Student: What surface does this binder cover? The target is a MarR family protein from Streptosporangiaceae.

Target sequence: MPPKTAGRPRLTYFPQLAAERLDIALCRASAAVARAAEGQADDNGLGVGQHLVLKMLVAVGPCSQQTLSEELRIDRSVMVNLCDDLERAGHVRRERNPDDRRAYAVTGS

Starting binder: SPLFDLIVDLFELRDEVIESIRDGKPKEWKKLLKKAKKLKKKIKKEYKKDGGKNEKLFDKMFDLVDIMIMILEKLIKKADQ

This is the structural model for those sequences.
């Protein structure tokens, strides 16, 4: 039985162990960059995570936290904090979506 | 800032590579490999301009892009067998 990992697609015929090891190495290297980048901000003072959220919202329009987490591959608890920070800073606002309790959109200002 | 933009591009490329591991084909892996090599060149240019200010960050950025290149090269090579 393959190891359970959140959001992974169906397994292919490729060697499962080798593919899983490459994924793990990639995730660890990504985490190392994220930790080293904690002081980095754009011209508006936004961190990398907040920037990725805003960039997606500009590209595809209002999205729920769930959609943002899934598409950006950011943990749901981290996404809550990113969206809260962006809302507090005035960069996004909550919108009522006909089929979603909470969607976020880039503010007009 | 160019450094910030590179970090964002690196995470976006990482997401594409992750998706390609299970569902990708050699043409897609070769396209991503070219992107990764181009991104590495951009990181090298910014590293030279940085002058040692962000040495640890650049070290980890190089690790990440090099792992992506290694993964893509392995996938392409296995498909040729």

Tutor: It covers a largely nonpolar helical face, running from the target's Leu22 and Leu26 past Val33 to Gln40, Val48 and His51, with Lys55 and Arg73 at the edge. The binder lays its first and third helices against it. Every structure and effect on binding here comes from computer prediction, not measurement.

Student: The first step is Glu19Gln, in the binder's first helix, where the glutamate has no stable contact with the target. What happens?

Tutor: Predicted affinity holds level, so the starting design remains the running best. Glutamine makes no lasting contact either, which suggests this charge matters little.

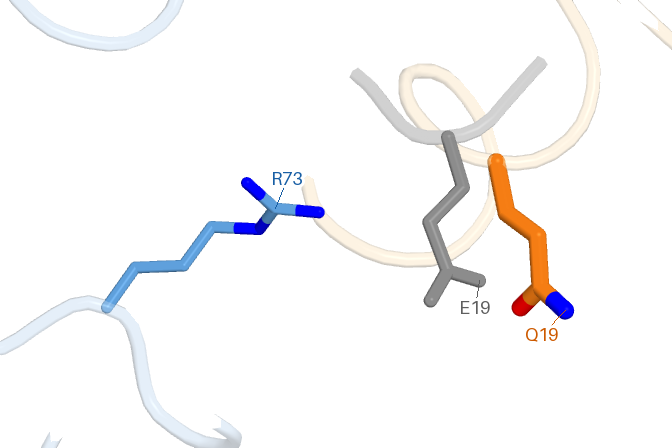
Glu19Gln near the target's Arg73, with the old side chain gray, the new one orange and target residues blue. Each close-up shows one of several predicted models, with close polar atoms joined by dashes; the text follows the consensus of the predictions, so the two can differ.

Student: What about Lys78Glu, in the third helix? The lysine just grazes the target's Pro15.

Tutor: It is predicted to be harmless, but brings no gain and is not kept. Glutamate has no persistent contact, so the charge reversal probably lies too far out to matter.

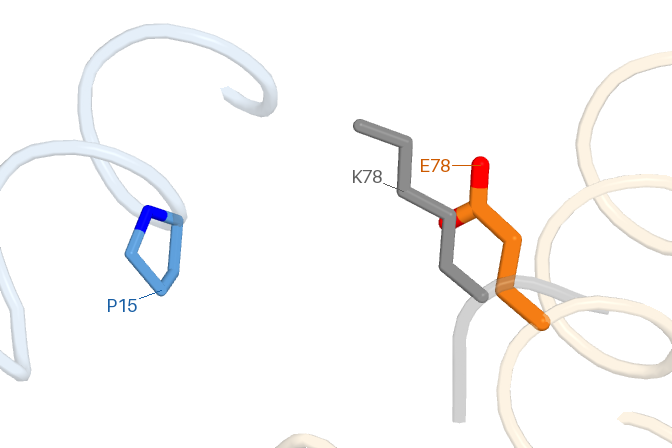
Lys78Glu beside the target's Pro15.

Student: Next is Phe4Met, in the first helix. The ring rests against the target's Gln40, Ala41, Asp42, Gly47, Val48 and His51.

Tutor: The modelled interface is about as good as before, and phenylalanine stays. Methionine gives up Ala41 and Asp42 but reaches the others, apparently enough in this design.

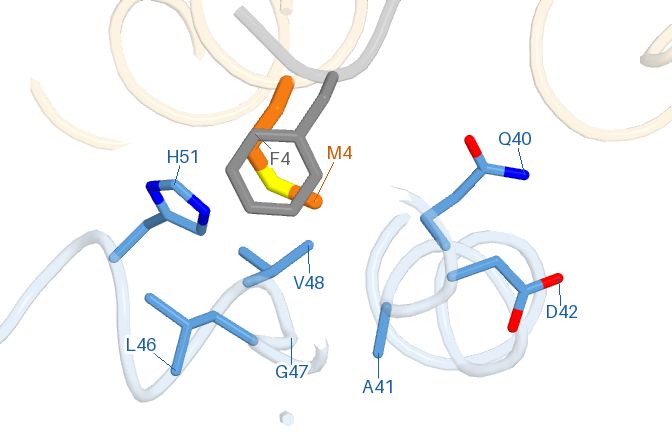
Phe4Met among the target's Gln40, Ala41, Asp42, Leu46, Gly47, Val48 and His51.

Student: And Phe11Met, further along that helix, where the ring meets the target's Ser30, Val33, Ala34 and Val48?

Tutor: Predicted affinity rises, and this becomes the running best. Methionine lies against just Val33 and Ala34. Having fewer contacts doesn't explain the gain, but a flexible nonpolar chain may fit against the target helix more easily than a rigid ring.

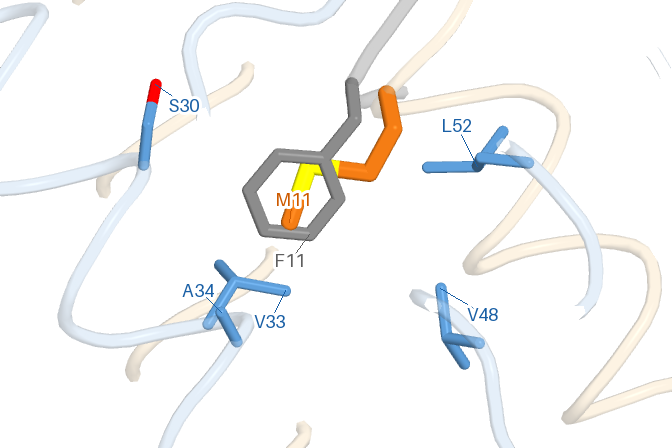
Phe11Met with the target's Ser30, Val33, Ala34, Val48 and Leu52.

Student: With Met11 in place, what does Pro2Arg do? That proline, at the start of the first helix, has no regular partner on the target.

Tutor: The modelled interface neither improves nor deteriorates, so proline stays. Arginine finds no partner either, and small contact shifts elsewhere seem to matter little.

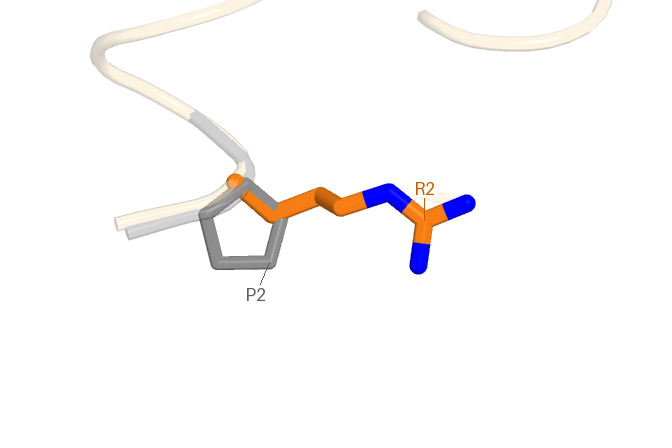
Pro2Arg, with no target residue close enough to draw.

Student: Then comes Lys60Ile, in the third helix. The lysine lies against the target's Ala32 and Val33.

Tutor: This is predicted to be harmful and is dropped. Isoleucine touches the same residues, but the binder's Met11 loses the target's Ala34, and its Asn54 loses a hydrogen bond to Gln40. Binder Arg14 also comes near the like-charged target Arg73. Perhaps the branched side chain nudges the binder out of position.

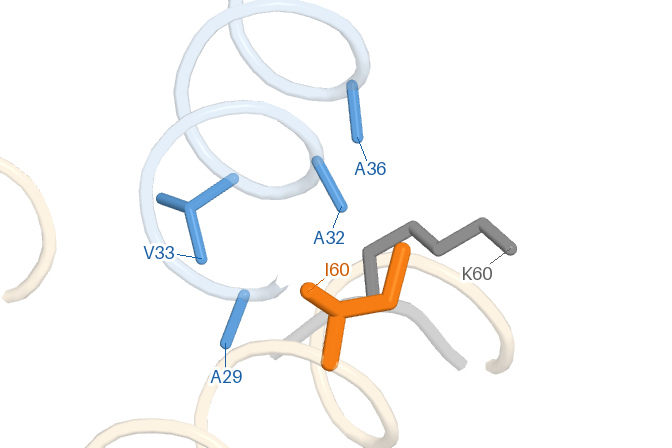
Lys60Ile facing the target's Ala29, Ala32, Val33 and Ala36.

Student: How does Ile21Met fare? This first-helix isoleucine touches the target's Phe14.

Tutor: Predicted affinity barely moves, and isoleucine is retained. Methionine meets the target's Asp23 instead, seemingly an even trade at the edge of the site.

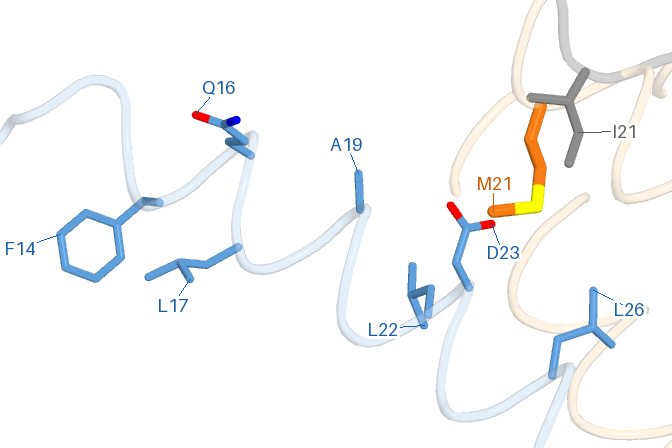
Ile21Met near the target's Phe14, Gln16, Leu17, Ala19, Leu22, Asp23 and Leu26.

Student: Now Phe4Met is made in the design carrying Met11. The ring still spans the target's Gln40 to Asp42, Gly47, Val48 and His51.

Tutor: Here the modelled interface deteriorates, so phenylalanine stays. Methionine misses Asp42, while the binder's Ile7 loses the target's Ala37 and Gln40, and its Ile18 loses Arg73. With the ring at position 11 gone, the helix may depend more on this one.

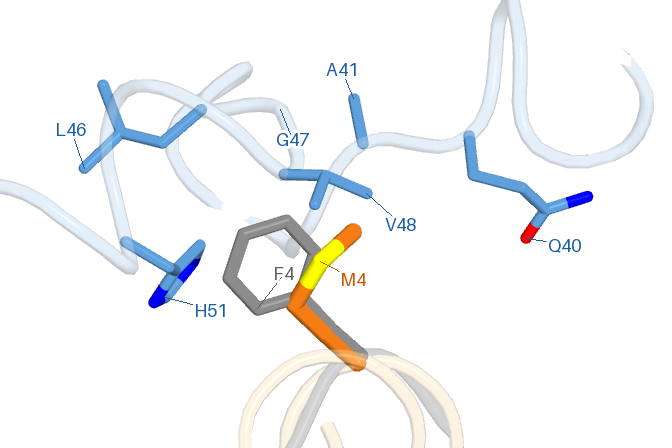
Phe4Met, with the old binder laid onto the new pose, by the target's Gln40, Ala41, Leu46, Gly47, Val48 and His51.

Student: What about Phe4Tyr, which adds a hydroxyl to the ring in that same pocket?

Tutor: Predicted affinity falls, and the substitution is discarded. Tyrosine hydrogen bonds to the backbone of the target's Leu46 and Gly47, but loses Gln40 and His51. Satisfying the hydroxyl probably pulls the ring away from useful packing.

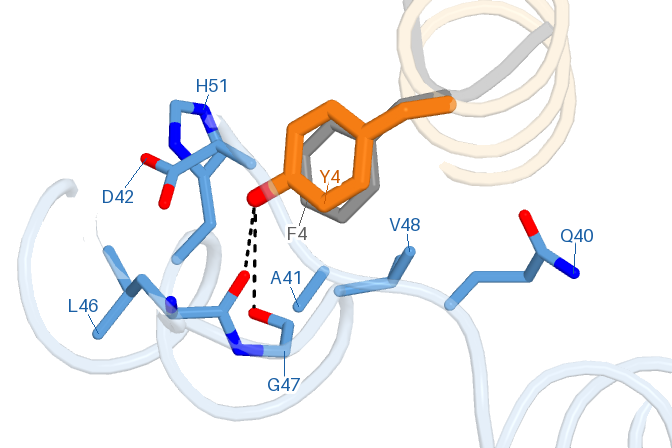
Phe4Tyr among the target's Gln40, Ala41, Asp42, Leu46, Gly47, Val48 and His51.

Student: The next step is Leu57Ala, in the third helix. Leucine covers the target's Ala36, Ala37 and Gln40.

Tutor: The modelled interface deteriorates sharply, so leucine remains. Alanine reaches only Ala36. The binder's Ile7 and Asn54 both lose Gln40, and its Met11 loses Ala34. The target's small alanines likely need a bulky partner to fill the space above them and brace the neighboring contacts.

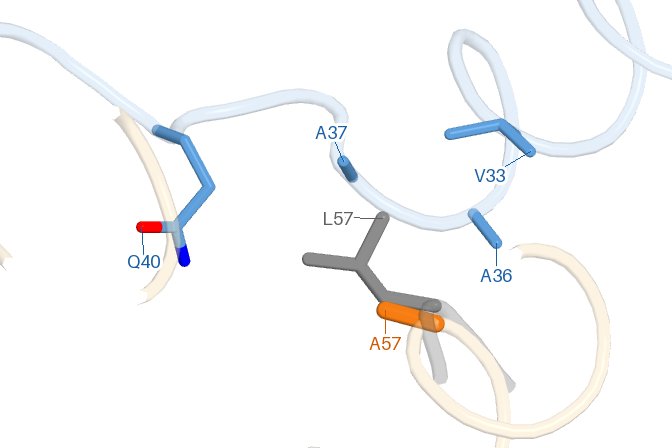
Leu57Ala opposite the target's Val33, Ala36, Ala37 and Gln40.

Student: And Met68Gly, later in that helix? In the running best, methionine only brushes the target's Leu26.

Tutor: It is predicted to be harmless, though it is not adopted. Glycine stays marginally in touch, and the binder's Leu64 now meets Leu26, perhaps compensating. Glycine tends to destabilize helices, but no cost shows at this interface.

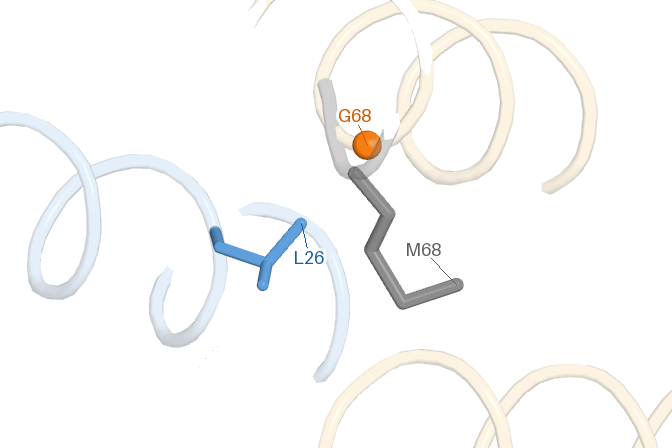
Met68Gly beside the target's Leu26.

Student: What does Glu12Arg do? This first-helix glutamate lies against the target's Lys55 and forms a salt bridge with it.

Tutor: Predicted affinity falls, and glutamate is kept. Arginine puts a positive charge near Lys55, presumably replacing attraction with repulsion.

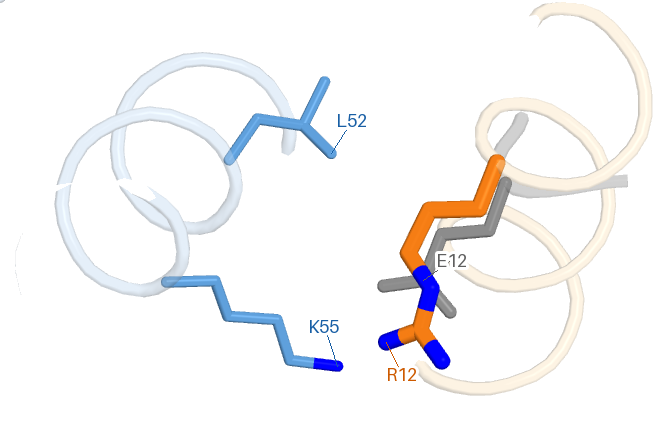
Glu12Arg by the target's Leu52 and Lys55.

Student: Next is Asp15Asn, a turn further on. Aspartate pairs with the target's Arg73 in the starting design, but in the running best it only skims Glu71, Leu72 and Arg73.

Tutor: It is predicted to be helpful, and joins Met11 in the new running best. Asparagine skims the same residues, so its own contacts don't explain the gain. Elsewhere, binder Met11 picks up target Ser30 and Ile21 picks up Leu22, while Ile67 loses Ala25. Removing a negative charge near the target's Glu71 may help.

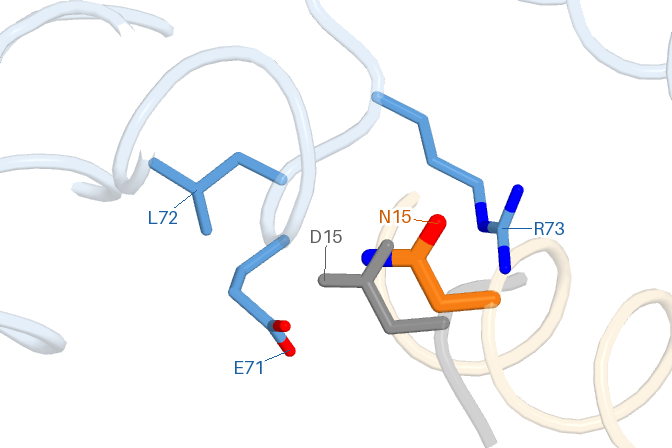
Asp15Asn near the target's Glu71, Leu72 and Arg73.

Student: How about Asp23Ser, in the binder's first helix, where aspartate makes no sustained contact with the target?

Tutor: Predicted affinity is essentially unchanged, and aspartate stays. Serine makes none either, as expected for a position outside the interface.

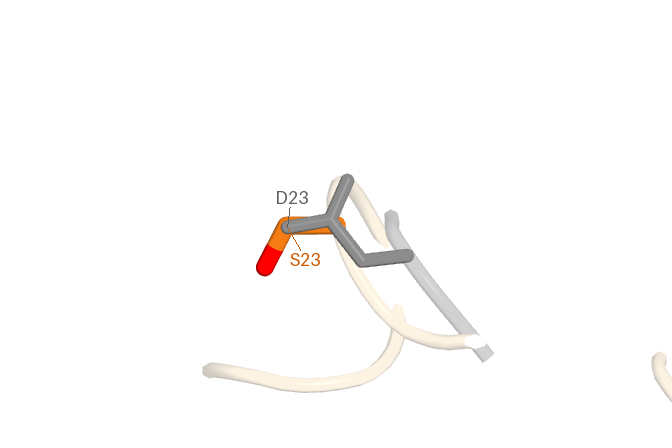
Asp23Ser, with no target residue near enough to show.

Student: Phe4Met now goes into the design with both Met11 and Asn15. The ring has its usual partners, from the target's Gln40 to His51.

Tutor: The substitution is predicted to be harmful and is set aside. Methionine again misses Asp42, binder Ile7 loses target Gln40, and Arg14 loses Leu26. A new salt bridge from binder Asp9 to target Lys55 doesn't make up for it. This fits the idea that Met11 makes the ring more necessary.

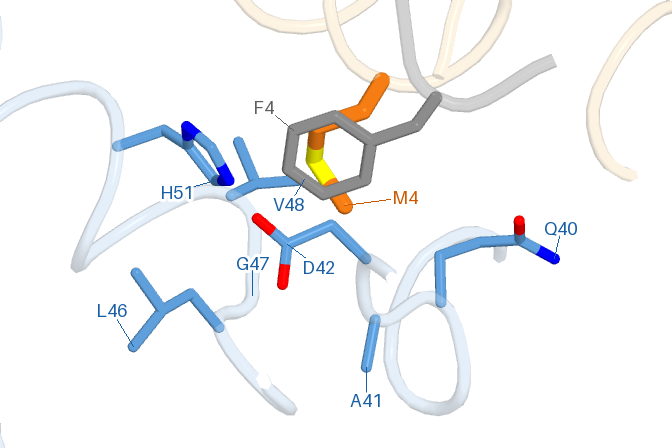
Phe4Met with the target's Gln40, Ala41, Asp42, Leu46, Gly47, Val48 and His51.

Student: And Glu12Ala? The glutamate still has its salt bridge to the target's Lys55.

Tutor: Predicted affinity falls steeply, so glutamate remains. Alanine touches Lys55 but cannot pair with its charge. The binder's Met11 also loses Ala34, its Ile21 loses Leu22, and its Arg14 loses a hydrogen bond to the target's Leu72 backbone. Both replacements at position 12 suggest that the salt bridge helps hold the helix in place.

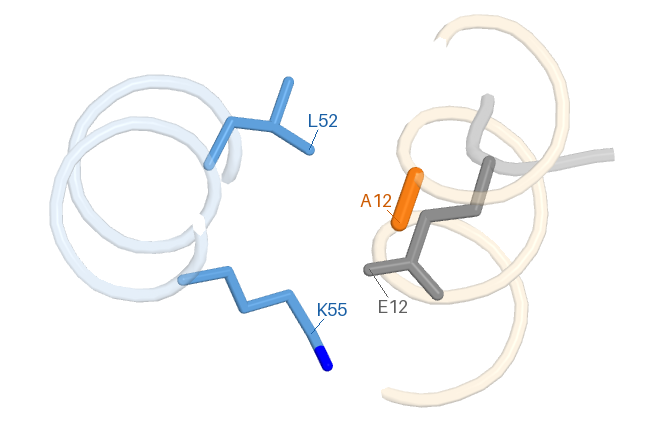
Glu12Ala by the target's Leu52 and Lys55.

Student: Which design comes out best overall?

Tutor: The one carrying Phe11Met and Asp15Asn. Its modelled interface is confidently predicted and greatly improves on the start.

Final binder: SPLFDLIVDLMELRNEVIESIRDGKPKEWKKLLKKAKKLKKKIKKEYKKDGGKNEKLFDKMFDLVDIMIMILEKLIKKADQ

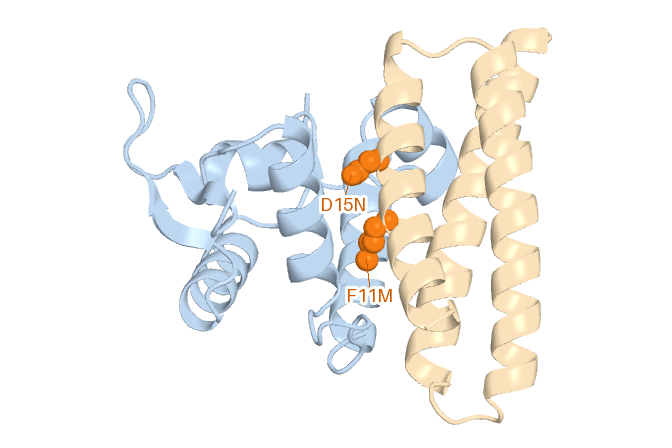
The final complex, with the target pale blue, the binder pale orange and the side chains that differ from the start as orange spheres.

Student: So what does this target want from a binder?

Tutor: The predictions favor phenylalanine at binder position 4, between the target's Gln40 and His51, a bulky nonpolar leucine at 57 over Ala36 and Ala37, and a negative charge at 12 facing Lys55. They prefer flexible methionine to phenylalanine at 11, against Val33 and Ala34, and neutral asparagine to aspartate at 15. The binder's Ile7, Leu64, Ile67 and Ile71 add nonpolar packing, though no step tests them, while positions 2, 19, 21, 23, 68 and 78 tolerate the substitutions tried.

The predictions argue against shrinking Leu57, removing or reversing the charge at 12, and putting isoleucine in place of Lys60. With methionine at 11, they also disfavor trading Phe4 for methionine or tyrosine.